# Fitting a nanobody to a plant HMA domain

How can one binder suit a surface that mixes charges, greasy side chains and exposed backbone? This site on an HMA domain-containing protein from rosids has all three, spread over a helix, neighbouring strands and loops. Burying its nonpolar parts must not leave its polar groups without partners.

Target: MKQKIVIKVQMNCQKCRTKALKVVASANGVNFLGLEGDDKDKVVVIGDGMDAVKLINCLRKKVGHSDIISLGEVEAK

Starting nanobody: QVQLQESGGGLVQAGGSLRLSCAASGSTDNINNMGWYRQAPGKEREFVAAINIKGSTVYADSVKGRFTISRDNAKNTVYLQMNSLKPEDTAVYYCAVLRLGDDAEQYWGQGTQVTVSS

The predicted pose of the binder on its target:
């Protein structure tokens, strides 16, 4: 079972988006990440054994205002 | 910069199959996951499938068991084999590639139309 987390992040610039993606990519358990939404403000994260609370706190500290807007499980091979 | 070229879309009857391809070119160092999204008329773009550089895959529930994603790292190309197609699969399919270099960026293709008739 893999977790899927969708996080809305306040990131208005390319540097901010880069920082957000790199924070997420460095987190334990992340297998996949991407951006969604027309404003490129939703980070989609899929992985195993991720700590969603630790991840959102790191984004808030290093990038900007962040909210988890979806948290669920997905089946992957 | 990364340029993405999708191909393989078209018109097919329900129950049929199509194979989509997306080739990445340009600055293809540090490519991470590759995947597919789709957008039907009047709907938001939705996730379909993704594959990471180690070959691990993830699928949306709506396509699981019918679609298979694969990649060829030597060609920087991702494929989507779509079987048992349904009219609900009708959409523009977009290739998406994440590059994690000095600047991280997600790149999108122009899209390829898939139309499934009943």
């Amino acid at each position: 079972m893999k977790q899927k987390i969708v996080i809305k992040v306040q990131m208005n610039c390319q540097k901010c988006r880069t920082k957000a993606l790199k924070v997420v990519a460095s987190a334990n358990g992340v297998n996949f990440l991407g951006l969604e939404g027309d404003d490129k403000d939703k980070v989609v994260v899929i992985g195993d054994g991720m700590d969603a609370v630790k991840l959102i706190n790191c984004l808030r500290k290093k990038v900007g205002h962040s909210d988890i807007i979806s948290l669920g499980e997905v089946e992957a091979k | 910069q990364v340029q993405l070229q999708e191909s393989g879309g078209g018109l097919v009857q329900a129950g049929g199959s199509l194979r989509l391809s997306c080739a990445a070119s340009g600055s293809t160092d540090n490519i991470n996951n590759m995947g597919w999204y789709r957008q039907a008329p009047g709907k938001e773009r939705e996730f379909v499938a993704a594959i990471n550089i180690k070959g691990s895959t993830v699928y949306a529930d709506s396509v699981k068991g019918r679609f298979t994603i694969s990649r060829d790292n030597a060609k920087n190309t991702v494929y989507l084999q779509m079987n048992s197609l349904k009219p609900e699969d009708t959409a523009v399919y977009y290739c998406a590639v994440l590059r994690l270099g000095d600047d991280a960026e997600q790149y999108w293709g122009q899209g390829t139309q898939v139309t499934v008739s009943s």

Every structure and outcome here comes from computation, not measurement. Numbering is sequential along each chain, with no antibody scheme. Each mutant is built on and compared with the baseline, the best design so far.

## The middle of CDR3

Do Asp102Tyr and Asp103His together compromise recognition of the target?

Prediction: Yes, recognition is compromised. In the baseline, the binder's Asp102 backbone hydrogen-bonds to target Lys22, while Asp103 grazes target Thr18 and Lys22. The mutant has no reliable pose. Losing two acids near a lysine may matter, but their effects cannot be separated.

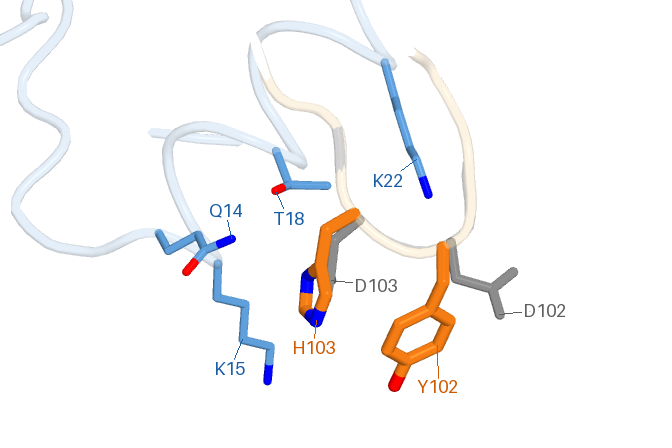
Asp102Tyr and Asp103His near target Gln14, Lys15, Thr18 and Lys22, with old side chains gray, new ones orange and target residues blue. Dashes in these pictures mark polar contacts in a single prediction; some don't hold up in repeat predictions, and the text doesn't count them.

Is Asp103Ser a gain-of-affinity substitution?

Prediction: No, it reduces affinity, and the model finds no convincing pose. Asp103's faint contacts do not explain this; its charge or its influence on loop shape might.

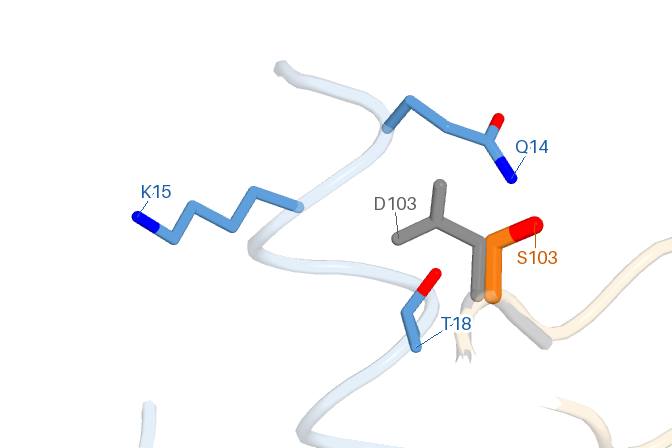
Asp103Ser beside target Gln14, Lys15 and Thr18.

## CDR2 and CDR3 across the strands and helix

Is Val58Thr with Glu105Gln bad news for binding?

Prediction: No, it is roughly neutral, though the pose shifts. In CDR2, Val58 rests on target Phe32, Ile46 and Val74; the more polar threonine keeps Ile46 and hydrogen-bonds to target Lys2. Gln105 loses the glutamate's hydrogen bond to target Gln14. Contacts gained and lost elsewhere may balance out, and the baseline stays.

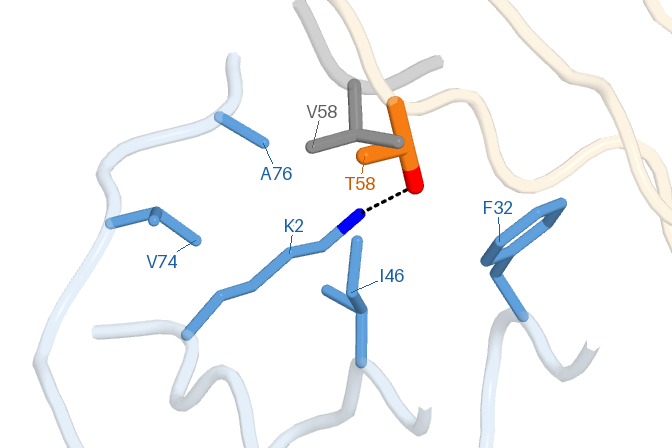
Val58Thr among target Lys2, Phe32, Ile46, Val74 and Ala76.

Does the Asp102Ser mutant outperform the baseline at binding?

Prediction: No, it underperforms badly, with no dependable pose. Serine could in principle keep the backbone hydrogen bond to target Lys22, so the aspartate's charge probably contributes something more.

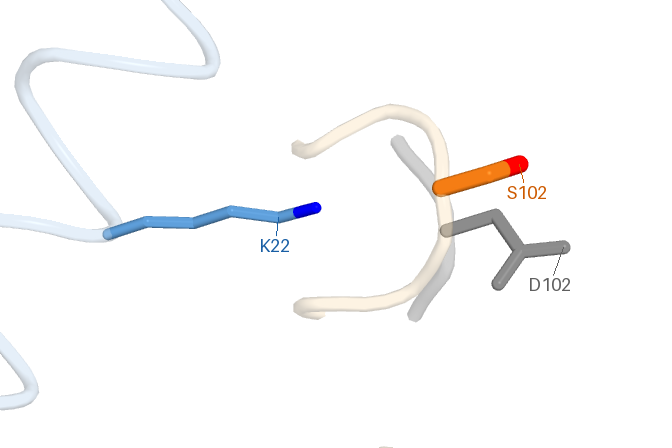
Asp102Ser next to target Lys22.

Statement: Thr57Trp with Glu105Asp would impair recognition of the target. True?

Prediction: Not true; recognition would improve. Where Thr57 only brushes the target, tryptophan lies against target Ala76 and Lys77, and its backbone hydrogen-bonds to that of Lys77. Asp105 trades a hydrogen bond to target Gln14 for packing on it and salt bridges to target Arg17 and Lys40. The binder's Asp102 also exchanges its backbone bond to target Lys22 for a salt bridge. Either substitution could drive the gain, and both enter the baseline.

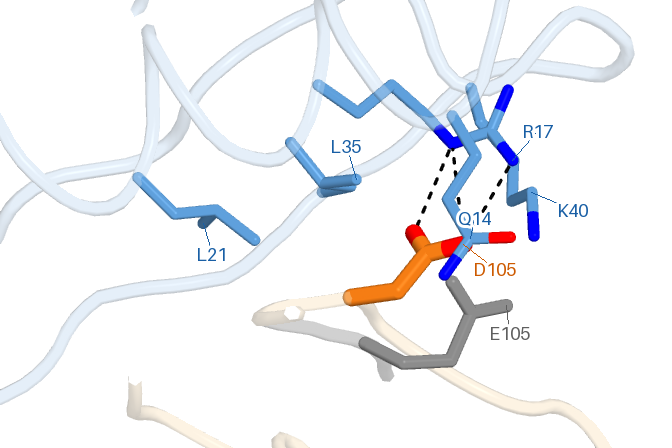
Glu105Asp with target Gln14, Arg17, Leu21, Leu35 and Lys40.

In the computational model, do Asn33Ser and Asp105Gln tighten or loosen the complex?

Prediction: They loosen it greatly, leaving no trustworthy pose. In CDR1, Asn33 packs against target Phe32 and hydrogen-bonds to the backbone of target Leu33. Serine has less reach, and neutral glutamine cannot replace Asp105's salt bridges. Both changes may contribute.

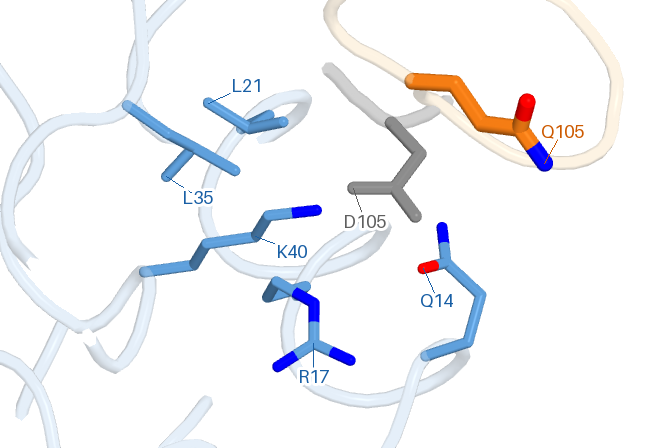
Asp105Gln with target Gln14, Arg17, Leu21, Leu35 and Lys40.

Do Asp102Tyr and Gln106Ile compromise recognition?

Prediction: Yes, recognition suffers. Tyr102 holds target Lys22 through a backbone hydrogen bond instead of a salt bridge. Ile106 keeps the glutamine's packing on target Gly34 and Leu35 and adds Leu21, but loses hydrogen bonds to target Lys40 and the Leu35 backbone. The added nonpolar contact apparently cannot repay the polar losses.

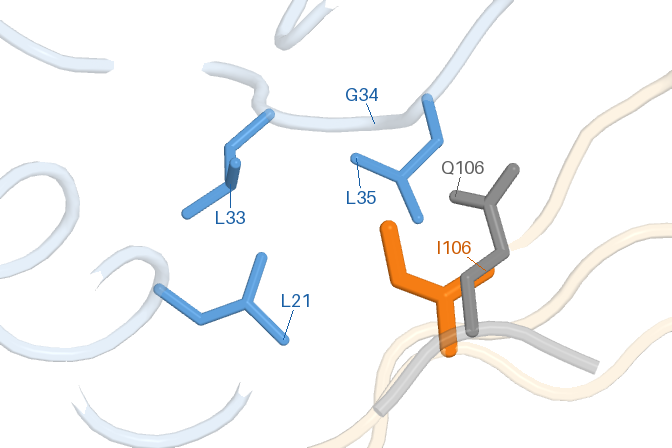
Gln106Ile against target Leu21, Leu33, Gly34 and Leu35.

Does Asp105Tyr with Gln106Ile bring a gain of affinity?

Prediction: No, affinity falls sharply, and no pose is credible. The pair removes both the acid facing target Arg17 and Lys40 and the amide that bonds to the target's Leu35 backbone, plausibly stripping this end of CDR3 of its polar anchors.

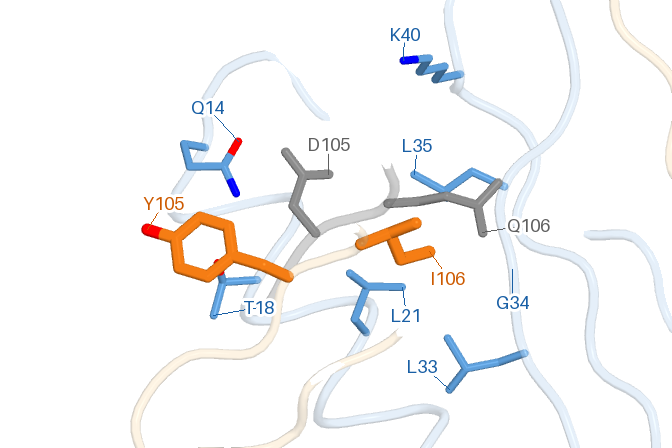
Gln106Ile and Asp105Tyr near target Gln14, Thr18, Leu21, Leu33, Gly34, Leu35 and Lys40.

Is Lys54Arg bad news for binding?

Prediction: No, it is neutral. This CDR2 substitution preserves the charge, and neither side chain makes lasting contact with the target. The baseline keeps lysine.

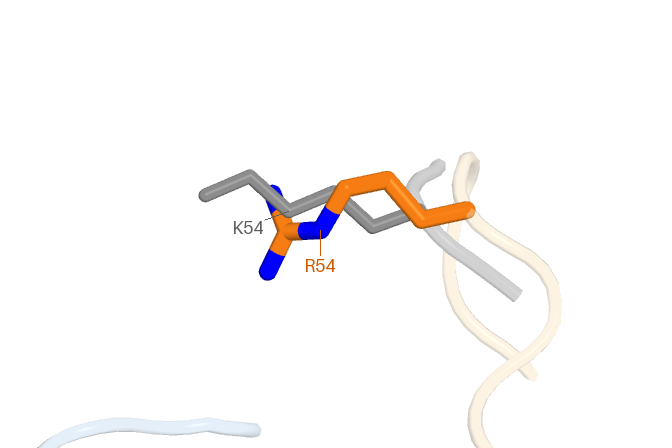
Lys54Arg, with no target residue near enough to draw.

Does the mutant carrying Asp103Tyr and Asp105Arg outperform the baseline?

Prediction: No, it underperforms. Tyr103, like the aspartate, only skims the target helix. Arg105 puts positive charge where an acid paired with target Arg17 and Lys40, and those salt bridges vanish, as does binder Asp102's bridge to target Lys22. Charge mismatch is a likely cause, though position 103 may share the blame.

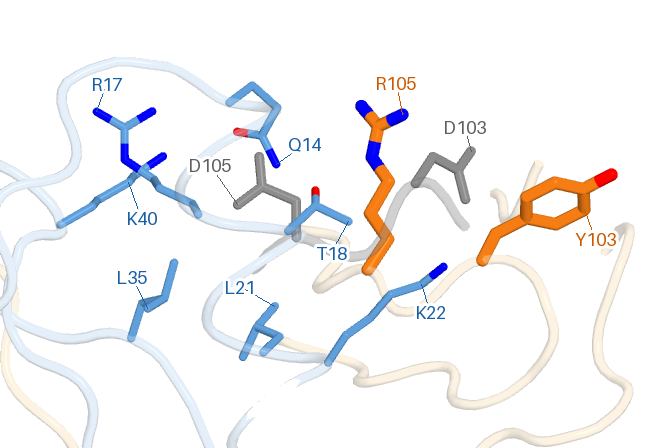
Asp105Arg and Asp103Tyr near target Gln14, Arg17, Thr18, Leu21, Lys22, Leu35 and Lys40.

Statement: Tyr59Phe would impair recognition. True?

Prediction: Not true; recognition stays about level. CDR2's Tyr59 just grazes target Val74 and Glu75, and phenylalanine makes no persistent contact, so the hydroxyl seems dispensable. The baseline is unchanged.

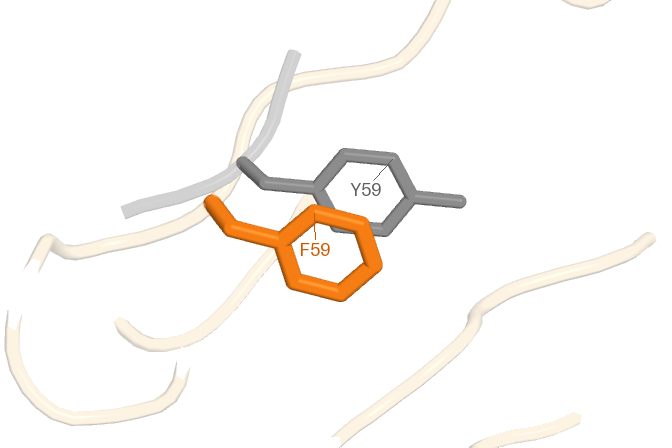
Tyr59Phe, with no target residue close enough to show.

## CDR3 along the helix and strand edge

In the model, does Leu98Ile tighten or loosen the complex?

Prediction: It tightens the complex. Leucine contacts target Leu21 and Leu33, whereas isoleucine lies on Leu33 and Gly34. The binder's Leu100 gains packing on target Ala25, although Gln106 loses its backbone bond to target Lys40. Branching closer to the backbone may seat the loop better. Ile98 joins the baseline.

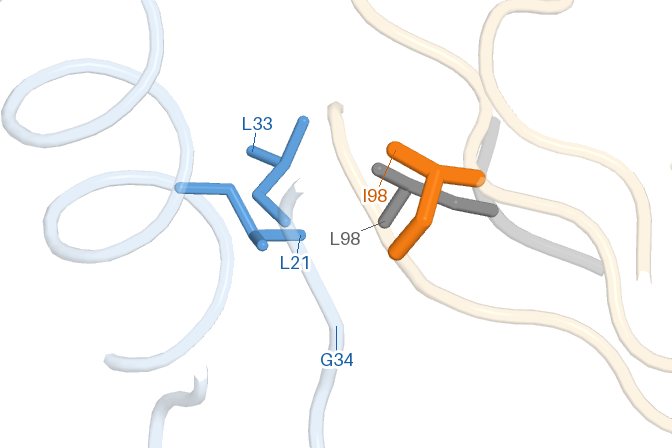
Leu98Ile beside target Leu21, Leu33 and Gly34.

Do Asp103Asn and Ala104Ile compromise recognition?

Prediction: Yes, severely. Asn103 remains peripheral but lacks the charge. Ala104 fits against target Thr18 and Leu21, with a backbone hydrogen bond to Thr18; isoleucine loses that bond and leans on Leu21 and Lys22. Contacts with target Asn31, Phe32 and Gly34 also drop away. Extra bulk may displace the binder, but neither substitution is tested alone.

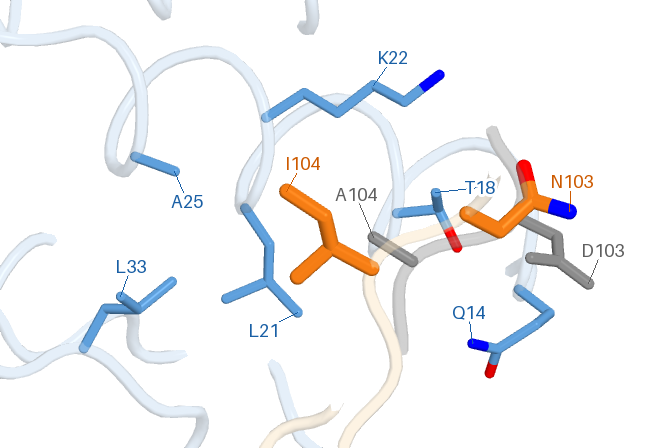
Ala104Ile and Asp103Asn near target Gln14, Thr18, Leu21, Lys22, Ala25 and Leu33.

Is Gly101Tyr a gain-of-affinity substitution?

Prediction: No, it greatly reduces affinity. Both residues only brush target Lys22, so contacts offer no explanation. The loop may need a backbone shape that glycine adopts more easily.

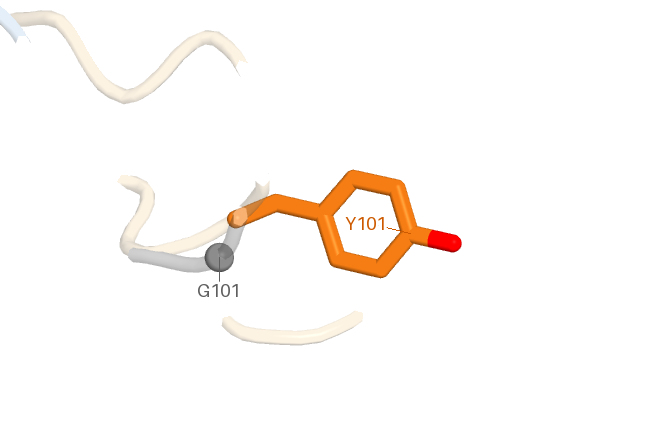
Gly101Tyr, with no target residue within drawing range.

## CDR1 and its neighbours at the strands

Is Asn33Ser with Ile98Leu bad news for binding?

Prediction: Yes, binding suffers. Ser33 retains the hydrogen bond to the target's Leu33 backbone but no longer packs on Phe32. Leu98 returns to target Leu21, while the binder loses Leu100's contact with target Ala25 and Asp102's salt bridge. The reversal undoes an earlier gain, so serine's own cost is uncertain.

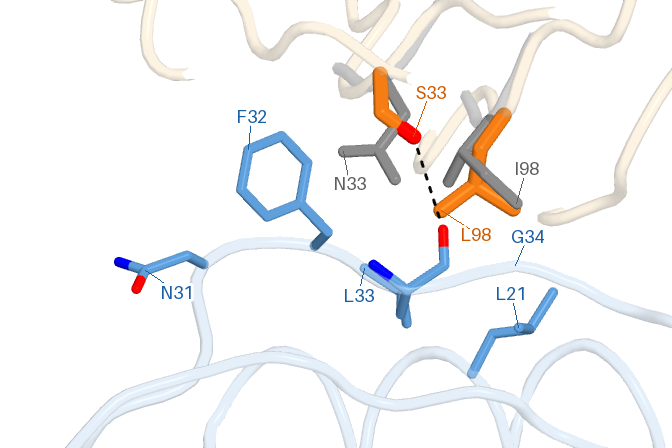
Ile98Leu and Asn33Ser near target Leu21, Asn31, Phe32, Leu33 and Gly34.

Does the mutant with Asn33Gln and Ser56Gly outperform the baseline?

Prediction: Yes, it outperforms. Gln33 preserves both the packing on target Phe32 and the hydrogen bond to the Leu33 backbone. In CDR2, Gly56 gives up serine's packing on Phe32 and its bond to the target's Lys77 backbone, and Ile98 loses touch with target Gly34. These contacts do not account for the gain, which may reflect a longer amide or a freer loop. Both substitutions are kept.

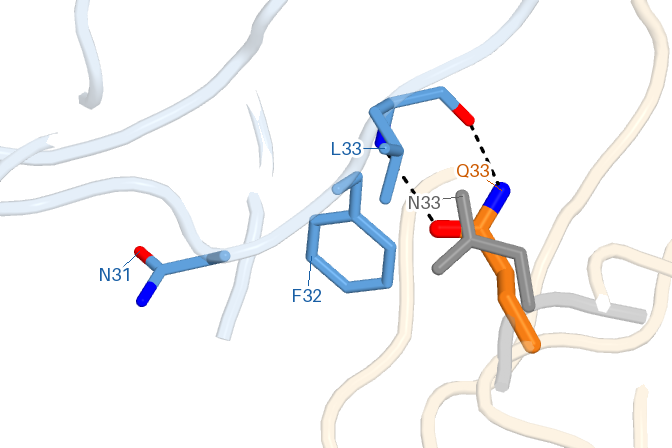
Asn33Gln beside target Asn31, Phe32 and Leu33.

## The whole interface

The best design carries Asn33Gln, Ser56Gly, Thr57Trp, Leu98Ile and Glu105Asp. It has a confidently modelled interface and is predicted to bind far better than the starting nanobody.

Final nanobody: QVQLQESGGGLVQAGGSLRLSCAASGSTDNINQMGWYRQAPGKEREFVAAINIKGGWVYADSVKGRFTISRDNAKNTVYLQMNSLKPEDTAVYYCAVIRLGDDADQYWGQGTQVTVSS

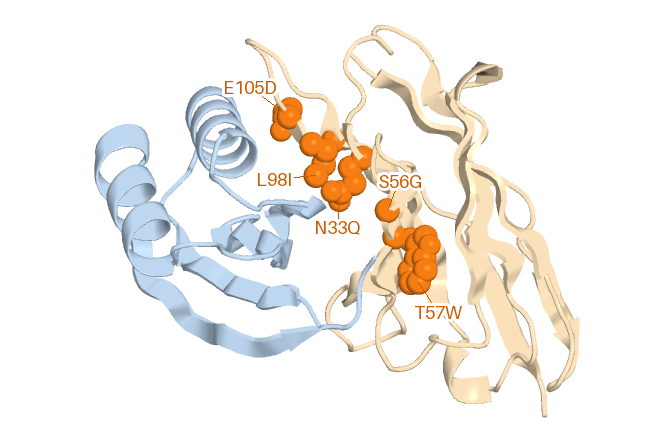
The final complex, with the target pale blue, the binder pale orange and side chains that differ from the start as orange spheres.

Along the target helix, the predictions favor acids: binder Asp102 for target Lys22 and Asp105 for target Arg17. They also favor keeping Asp103, despite its scant contact, along with Gly101 and a small Ala104.

Along the strands, they favor amides at binder positions 33 and 106, which pair with the backbone of target Leu33 and Leu35, and a branched, nonpolar Ile98 against Leu33. Binder Asn52 and Val58 help cover target Phe32, while a large aromatic at 57, beside Gly56, meets target Lys77. From the framework, Tyr37 and Lys64 engage target Glu36 and Glu75. Binder positions 54 and 59 tolerate conservative changes.

The predictions discourage removing the CDR3 aspartates or adding bulk at 101. Serine at 33, isoleucine at 104 or 106, and positive charge at 105 also look unfavorable, although each appears only alongside another substitution.